A histidine on one strand of the target, with a phenylalanine nearby, marked the site we are going to look at. The target was YigI, a bacterial medium/long-chain acyl-CoA thioesterase, and its partner was a helical minibinder of 79 residues.

Here is the target sequence: MSLDFGAVIPFIHHLGMTLERFQDGESTLHFPVQPIHFNSHGVTHGGALMTMMDVTLATAARSANLGWGVVTIEMKTSFVRPATATAGRPLVSHGKLLHRTRSMAFVEGSVYDADGQLCAHATGTFKYVPPAEPQGGQPGRLSTD

And here is the starting binder: SNLSAREREDIQQLARALKVVIEDFKNEEDVEELRETLTQFQENYGLNIYSQELLDQFSEKERKIVEKVLDDIKAEENR

Predicted starting complex, target first:
């Protein structure tokens, strides 16, 4: 069960990521990784983790300035531990707004495996932009899809 | 100077944010955005926004704008 992202993000829907927390500059996402998301070593592809981090940080930024969209200016991701996926045990990310200005948000976030081990950490800079036409419903309420 | 890895990362992040504002620079709202960004990094990160390491991140054109805003911030602090 997922909260509504408040935006249509086809790539995230395709990957199966879900939103648990969207409040006050914070976000929590789940990623039920599947074998198609693996790299050649059988662990979660770094690109999939960067995708998870991008939406995690962007969502945290949006939760602090409702009614505005964001675009990514930059993101730096450090991969500190292989993100091993186990059936029925998703990866979990947490995003947190560090501070913002009128038009910019500075965020950080981390991805953990099911054992609570830190797998990746990111920081990012996002710019607030006028919202796109909403297609996903109201942010932070339970999704009907 | 002898910057920690964290201070270097913060300086680079601040510089990139300022460049985004400068790239589309139009009016006084953008001046206020630069000021707000600089003061937020100073206040929230404890970053030395007057350091040469920050200024070294900019082209000559960009640096003149940043220096002018820094001068204004410093003048406000000295009142």

Every structure here was predicted, and every binding outcome was computed from those structures rather than measured.

That histidine was the target's H99, and in the starting model Q40, F41, N44 and Y45 from the binder's second helix gathered around it. The phenylalanine was F106, met by the binder's F41 and, from the first helix, A17. Each mutant was built on and compared with the best design up to that point, which I'll call the parent sequence. All edits were to the binder.

## Mutant 1: F41T

When F41T went into the binder, predicted affinity for the target fell sharply. F41, on the second helix, had rested against the target's H99 and F106, and with threonine there the binder could not be placed reliably. A small polar side chain probably could not cover those rings as phenylalanine had. The edit was dropped.

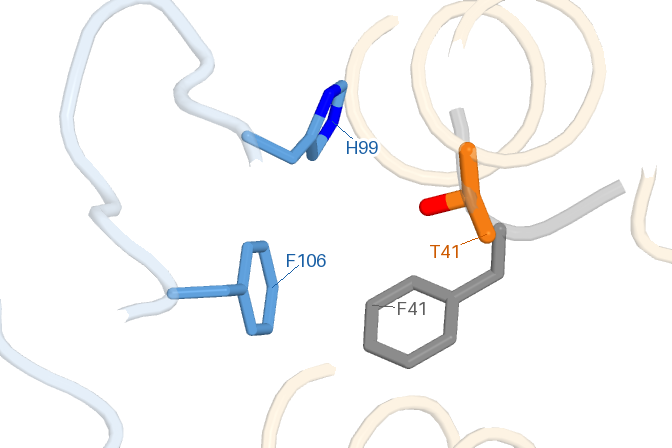
F41T beside target H99 and F106, with the old side chain in gray, the new one in orange and target residues in blue. Only one of the repeated predictions is pictured each time, with dashes for its possible hydrogen bonds; the text follows the consensus of the predictions, so the two can differ.

## Mutant 2: E9W

The thing to know about E9W is that it greatly weakened the predicted interaction. E9, on the first helix, had only grazed the target's K76, yet the mutant had no dependable binding position. Tryptophan may have been too bulky for this spot beside a lysine. The parent sequence stood.

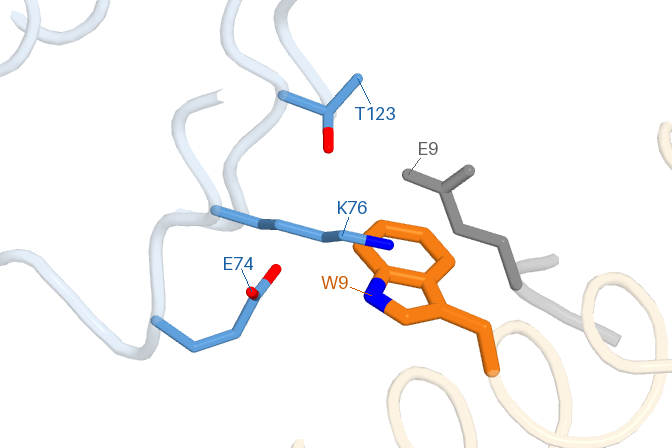
E9W, shown with target E74, K76 and T123.

## Mutant 3: E33W

Introducing E33W lowered predicted binding by a wide margin, and it was set aside. From the second helix, E33 had hydrogen-bonded to T101 and S103 in a target loop. A carboxylate is a good partner for such polar residues and an indole cannot accept the same bonds, which may be why the modelled complex became uncertain.

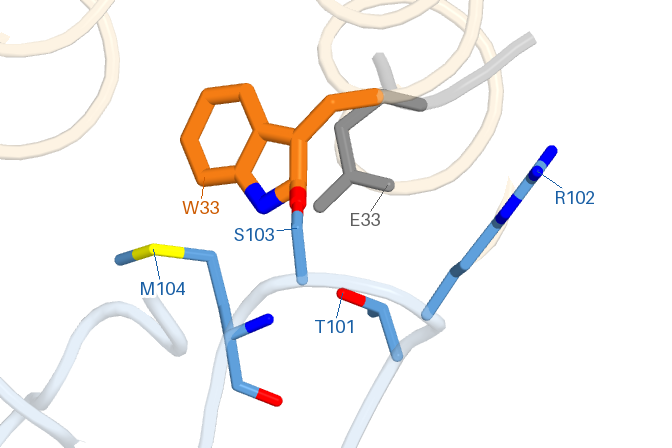
E33W next to target T101, R102, S103 and M104.

## Mutant 4: Q13E and K26E

With Q13E and K26E, computed binding came out far weaker than for the parent sequence. Q13, on the first helix, had made a hydrogen bond to the target's T125, while K26 sat in a binder loop without a lasting contact. The mutant gave no trustworthy complex. Losing glutamine's hydrogen-bond donor was one possible cause, but both edits also made the binder more negative, and their effects could not be separated. Neither was kept.

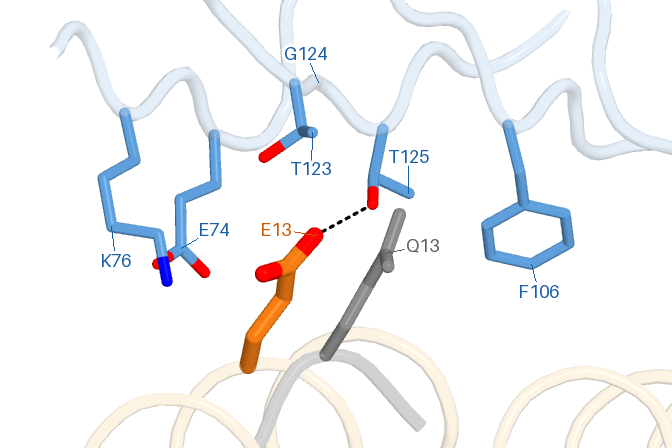
Q13E among target residues including E74, K76 and T125.

## Mutant 5: Q40Y and F41L

When Q40Y and F41L were put in together, predicted affinity dropped steeply. These second-helix neighbours had both leaned on the target's H99, with F41 also reaching F106. Enlarging one while removing the other's ring may have spoiled the fit around the histidine, though the new arrangement was too uncertain to show it. The pair was discarded.

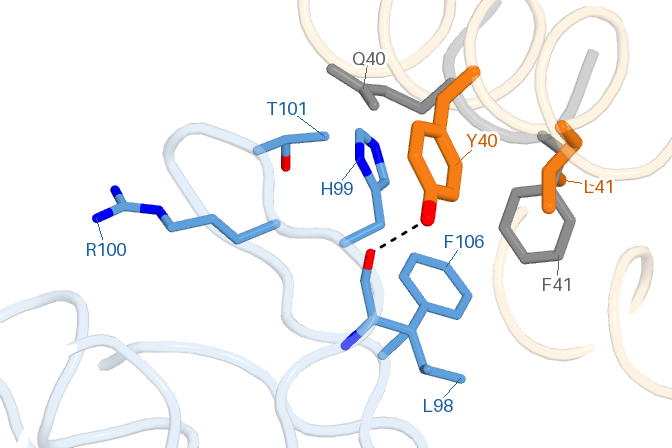
Q40Y and F41L with target L98, H99, R100, T101 and F106.

## Mutant 6: Q12M

The point about Q12M is that it left the predicted interaction essentially alone. Q12, on the first helix, had no regular partner on the target, and methionine only brushed the target's E74. A more hydrophobic side chain apparently found little to cover there, and the parent sequence kept its glutamine.

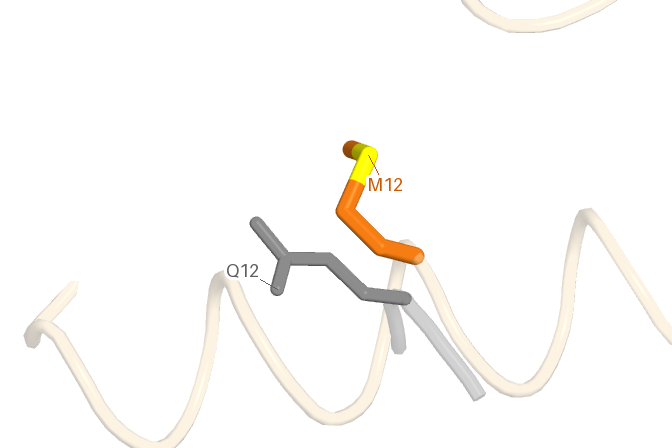
Q12M, with no target residue near enough to be drawn.

## Mutant 7: A17K

Introducing A17K cut predicted binding severely. This first-helix alanine had sat against the target's F106, and with lysine the binder no longer docked convincingly. My reading is that a space suited to a methyl group could not take a long, charged side chain. Alanine stayed.

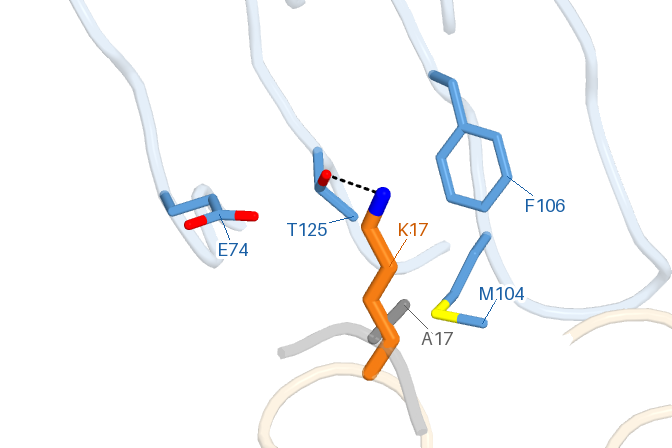
A17K alongside target E74, M104, F106 and T125.

## Mutant 8: A17G and T37R

With A17G and T37R, modelled binding came out much weaker than for the parent sequence. Glycine removed the methyl group that had met the target's F106, and it generally makes helices less stable. On the second helix, arginine replaced a threonine that had lightly touched the target's T101 and F106. Either edit could have left the binder without a clear seat, and neither went forward.

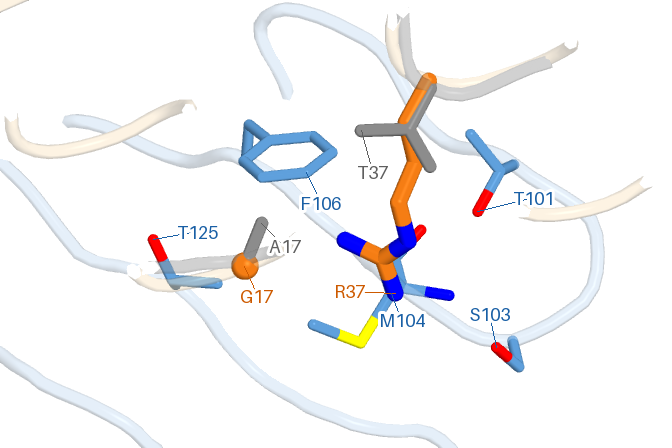
T37R and A17G, laid onto the parent sequence's pose, with target T101, S103, M104, F106 and T125.

## Mutant 9: E9Q and N44Q

When E9Q and N44Q went in, predicted affinity held about level. On the first helix, Q9 settled against the target's K76, which E9 had only skimmed. On the second, Q44 kept the contact with H99. The binder's A17 also picked up the target's M104, and its Y45 picked up L98. These extra contacts brought no clear advantage, so the parent sequence was unchanged.

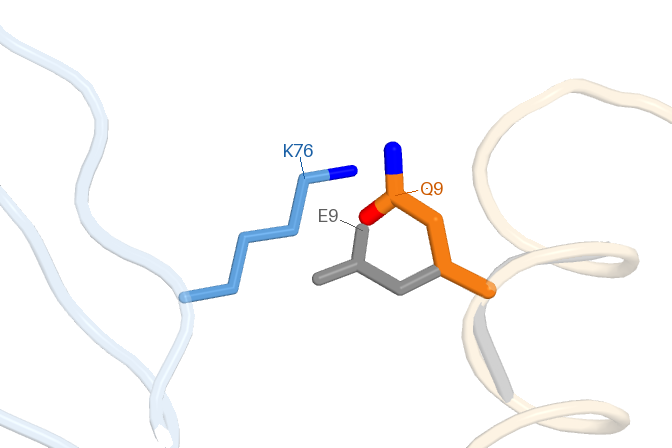
E9Q near target K76, with the old binder laid onto the new pose.

## Mutant 10: T37Y

What you should know about T37Y is that it weakened the predicted interaction a great deal. T37 had been just within reach of the target's T101 and F106, so you might have expected a larger residue to fill the gap. Instead the binder's placement became unreliable, suggesting that a tyrosine ring needed more room than this part of the second helix had. It was not retained.

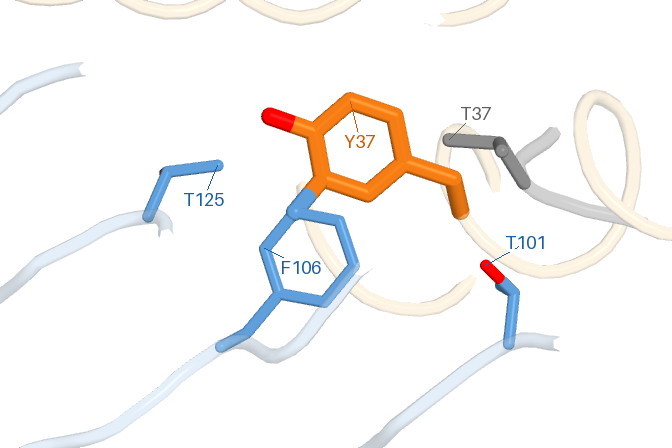
T37Y with target T101, F106 and T125.

## Mutant 11: D30L

Introducing D30L raised predicted binding, and this mutant became the parent sequence. D30, early in the second helix, had made glancing contact with the target's R102, whereas leucine had no consistent contact at all. The new packing appeared elsewhere: binder R16 against target I73, binder A17 against target M104, and binder F25 against target S103. Leucine favors a helix more than aspartate does, so it may have helped indirectly, by steadying the binder's shape.

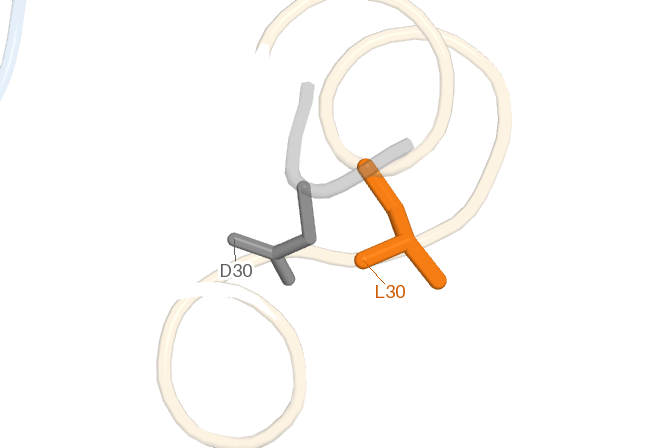
D30L, with no target residue close enough to appear.

## Mutant 12: R16Y and F25D

With R16Y and F25D, predicted binding came out weaker than for the parent sequence, which now carried L30. On the first helix, tyrosine preserved arginine's packing against the target's I73 and E74 but lost the salt bridge to E74. In the binder's loop, aspartate gave up F25's contact with the target's S103. Binder E33 gained packing against that serine, while binder A17 lost touch with the target's M104. Either edit could have accounted for the decline, and both were dropped.

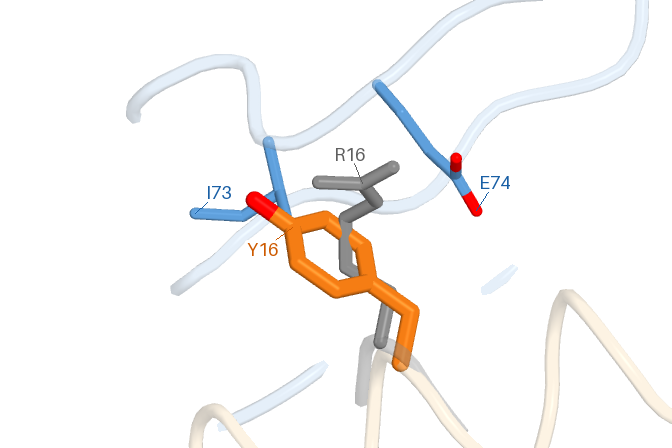
R16Y beside target I73 and E74.

## Mutant 13: E33M

When E33M was put into the binder, computed affinity fell a long way. In this parent sequence E33 hydrogen-bonded to the target's S103, and with methionine no well-defined complex emerged. A slim, flexible residue had now fared poorly here, as tryptophan had, which pointed to the missing carboxylate more than to bulk. Glutamate remained.

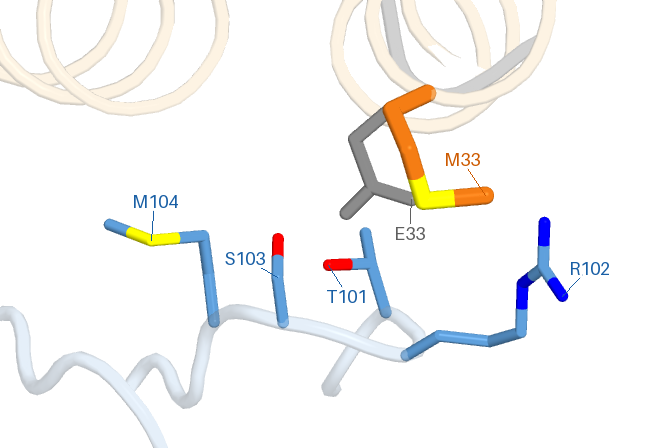
E33M with target T101, R102, S103 and M104.

## Mutant 14: D10L

The thing to know about D10L is that it greatly strengthened the predicted interaction, and so it joined D30L in the parent sequence. Neither aspartate nor leucine at this first-helix position kept up any contact with the target. Over on the second helix, however, Q40 gained hydrogen bonds to the target's H99 and to the backbone of R100. Leucine may have stabilized the helices or their arrangement, but its own contacts did not explain the gain.

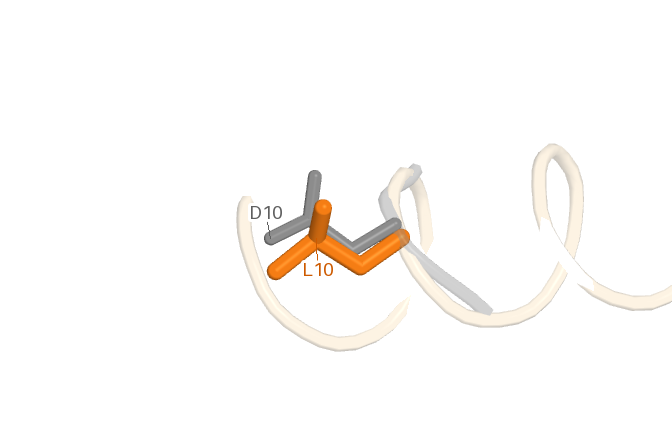
D10L, with no target residue within drawing range.

## Mutant 15: V31F and T37I

Introducing V31F and T37I raised predicted binding, and both second-helix edits were carried forward. Position 31 had no persistent target contact before or after. I37, like the threonine it replaced, only skirted the target's T101, M104 and F106, and binder A17 lost its packing against M104. The contacts therefore offered no clear explanation. A compact, nonpolar isoleucine may have suited those surroundings, or F31 may have helped the binder's fold, but neither edit was tried alone.

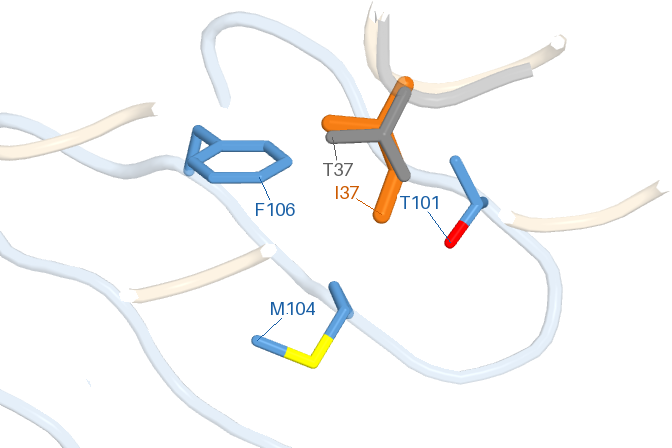
T37I near target T101, M104 and F106.

## Mutant 16: F41M and N44L

With F41M and N44L, expected binding came out far below that of the updated parent sequence. Both original second-helix residues had lain against the target's H99, and F41 against F106 as well. The mutant could not be positioned with any certainty and was rejected. The earlier F41T result made the lost ring a likely cause, although N44L may have contributed.

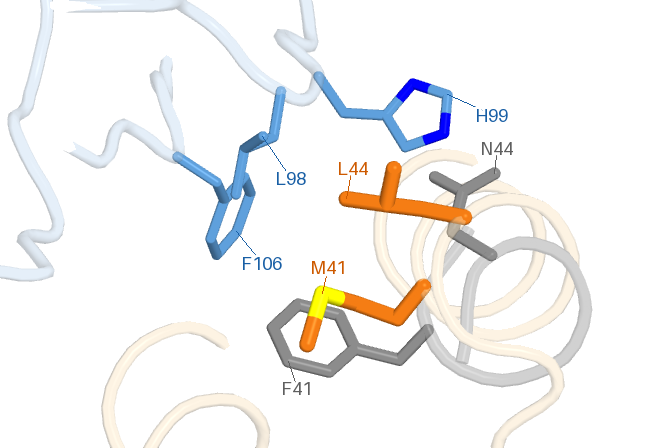
F41M and N44L with target L98, H99 and F106.

## Mutant 17: F41I

When F41I went in by itself, predicted affinity fell heavily, and the parent sequence stood. Isoleucine kept the position hydrophobic, but where F41 had met the target's H99 and F106, there was no longer a credible model of the interface. Hydrophobicity alone was apparently not enough, and the reach and flat face of the ring probably mattered.

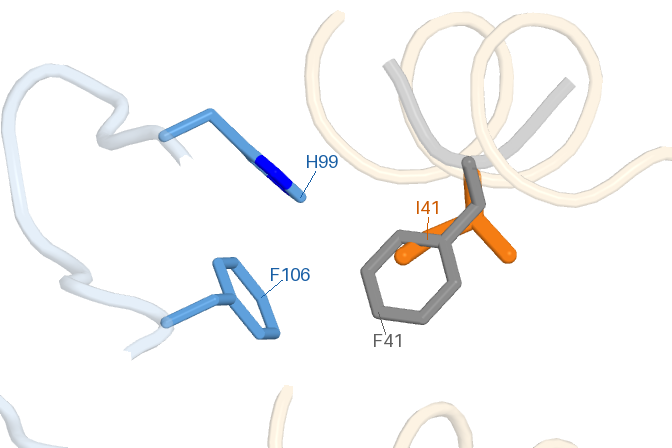
F41I beside target H99 and F106.

## What this target wanted

The best design overall was mutant 15, which carried D10L, D30L, V31F and T37I. It was predicted to bind far better than the starting binder, and its interface was modelled with confidence.

Here is its sequence: SNLSARERELIQQLARALKVVIEDFKNEELFEELREILTQFQENYGLNIYSQELLDQFSEKERKIVEKVLDDIKAEENR

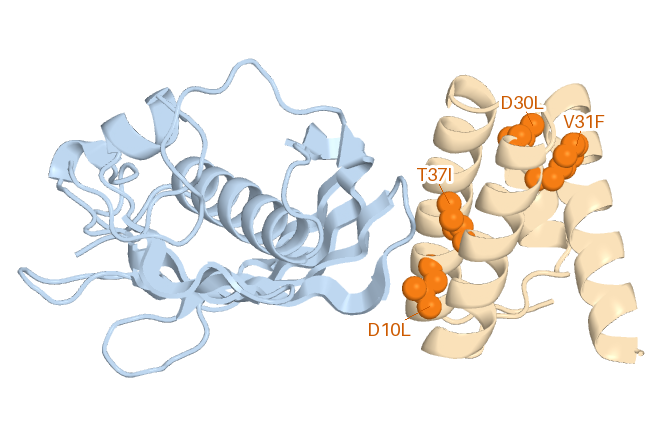
The whole final complex, with the target in pale blue, the binder in pale orange and side chains that differ from the start as orange spheres.

So what did the predictions favor? At the centre, they favored phenylalanine at binder position 41, against the target's H99 and F106, and a small alanine at 17, also against F106. Binder Q40, N44 and Y45 surrounded the histidine, with Q40 and Y45 hydrogen-bonding to it. Further packing came from binder V20 on target I73 and M104, F25 on S103, and E36 on T101.

Around that packing, they favored polar partners, most clearly glutamate at binder position 33, which hydrogen-bonded to the target's T101 and S103 and formed a salt bridge with R102. Binder Q13 hydrogen-bonded to target T125, and R16 lay along I73 and E74. The binder's acidic E9, D24 and E32 paired with the target's K76, K127 and R102 respectively, although glutamine was tolerated at 9 and 44 together. Away from direct contact, the predictions preferred leucine to aspartate at 10 and 30, and they favored F31 and I37 as a pair.

As for what to avoid, the predictions argued against giving up the ring at 41 or the carboxylate at 33, against lysine at 17, and against large aromatic side chains at 9 or 37. They favored a binder that kept its close fit to the target's rings and its polar contacts with the neighbouring loop.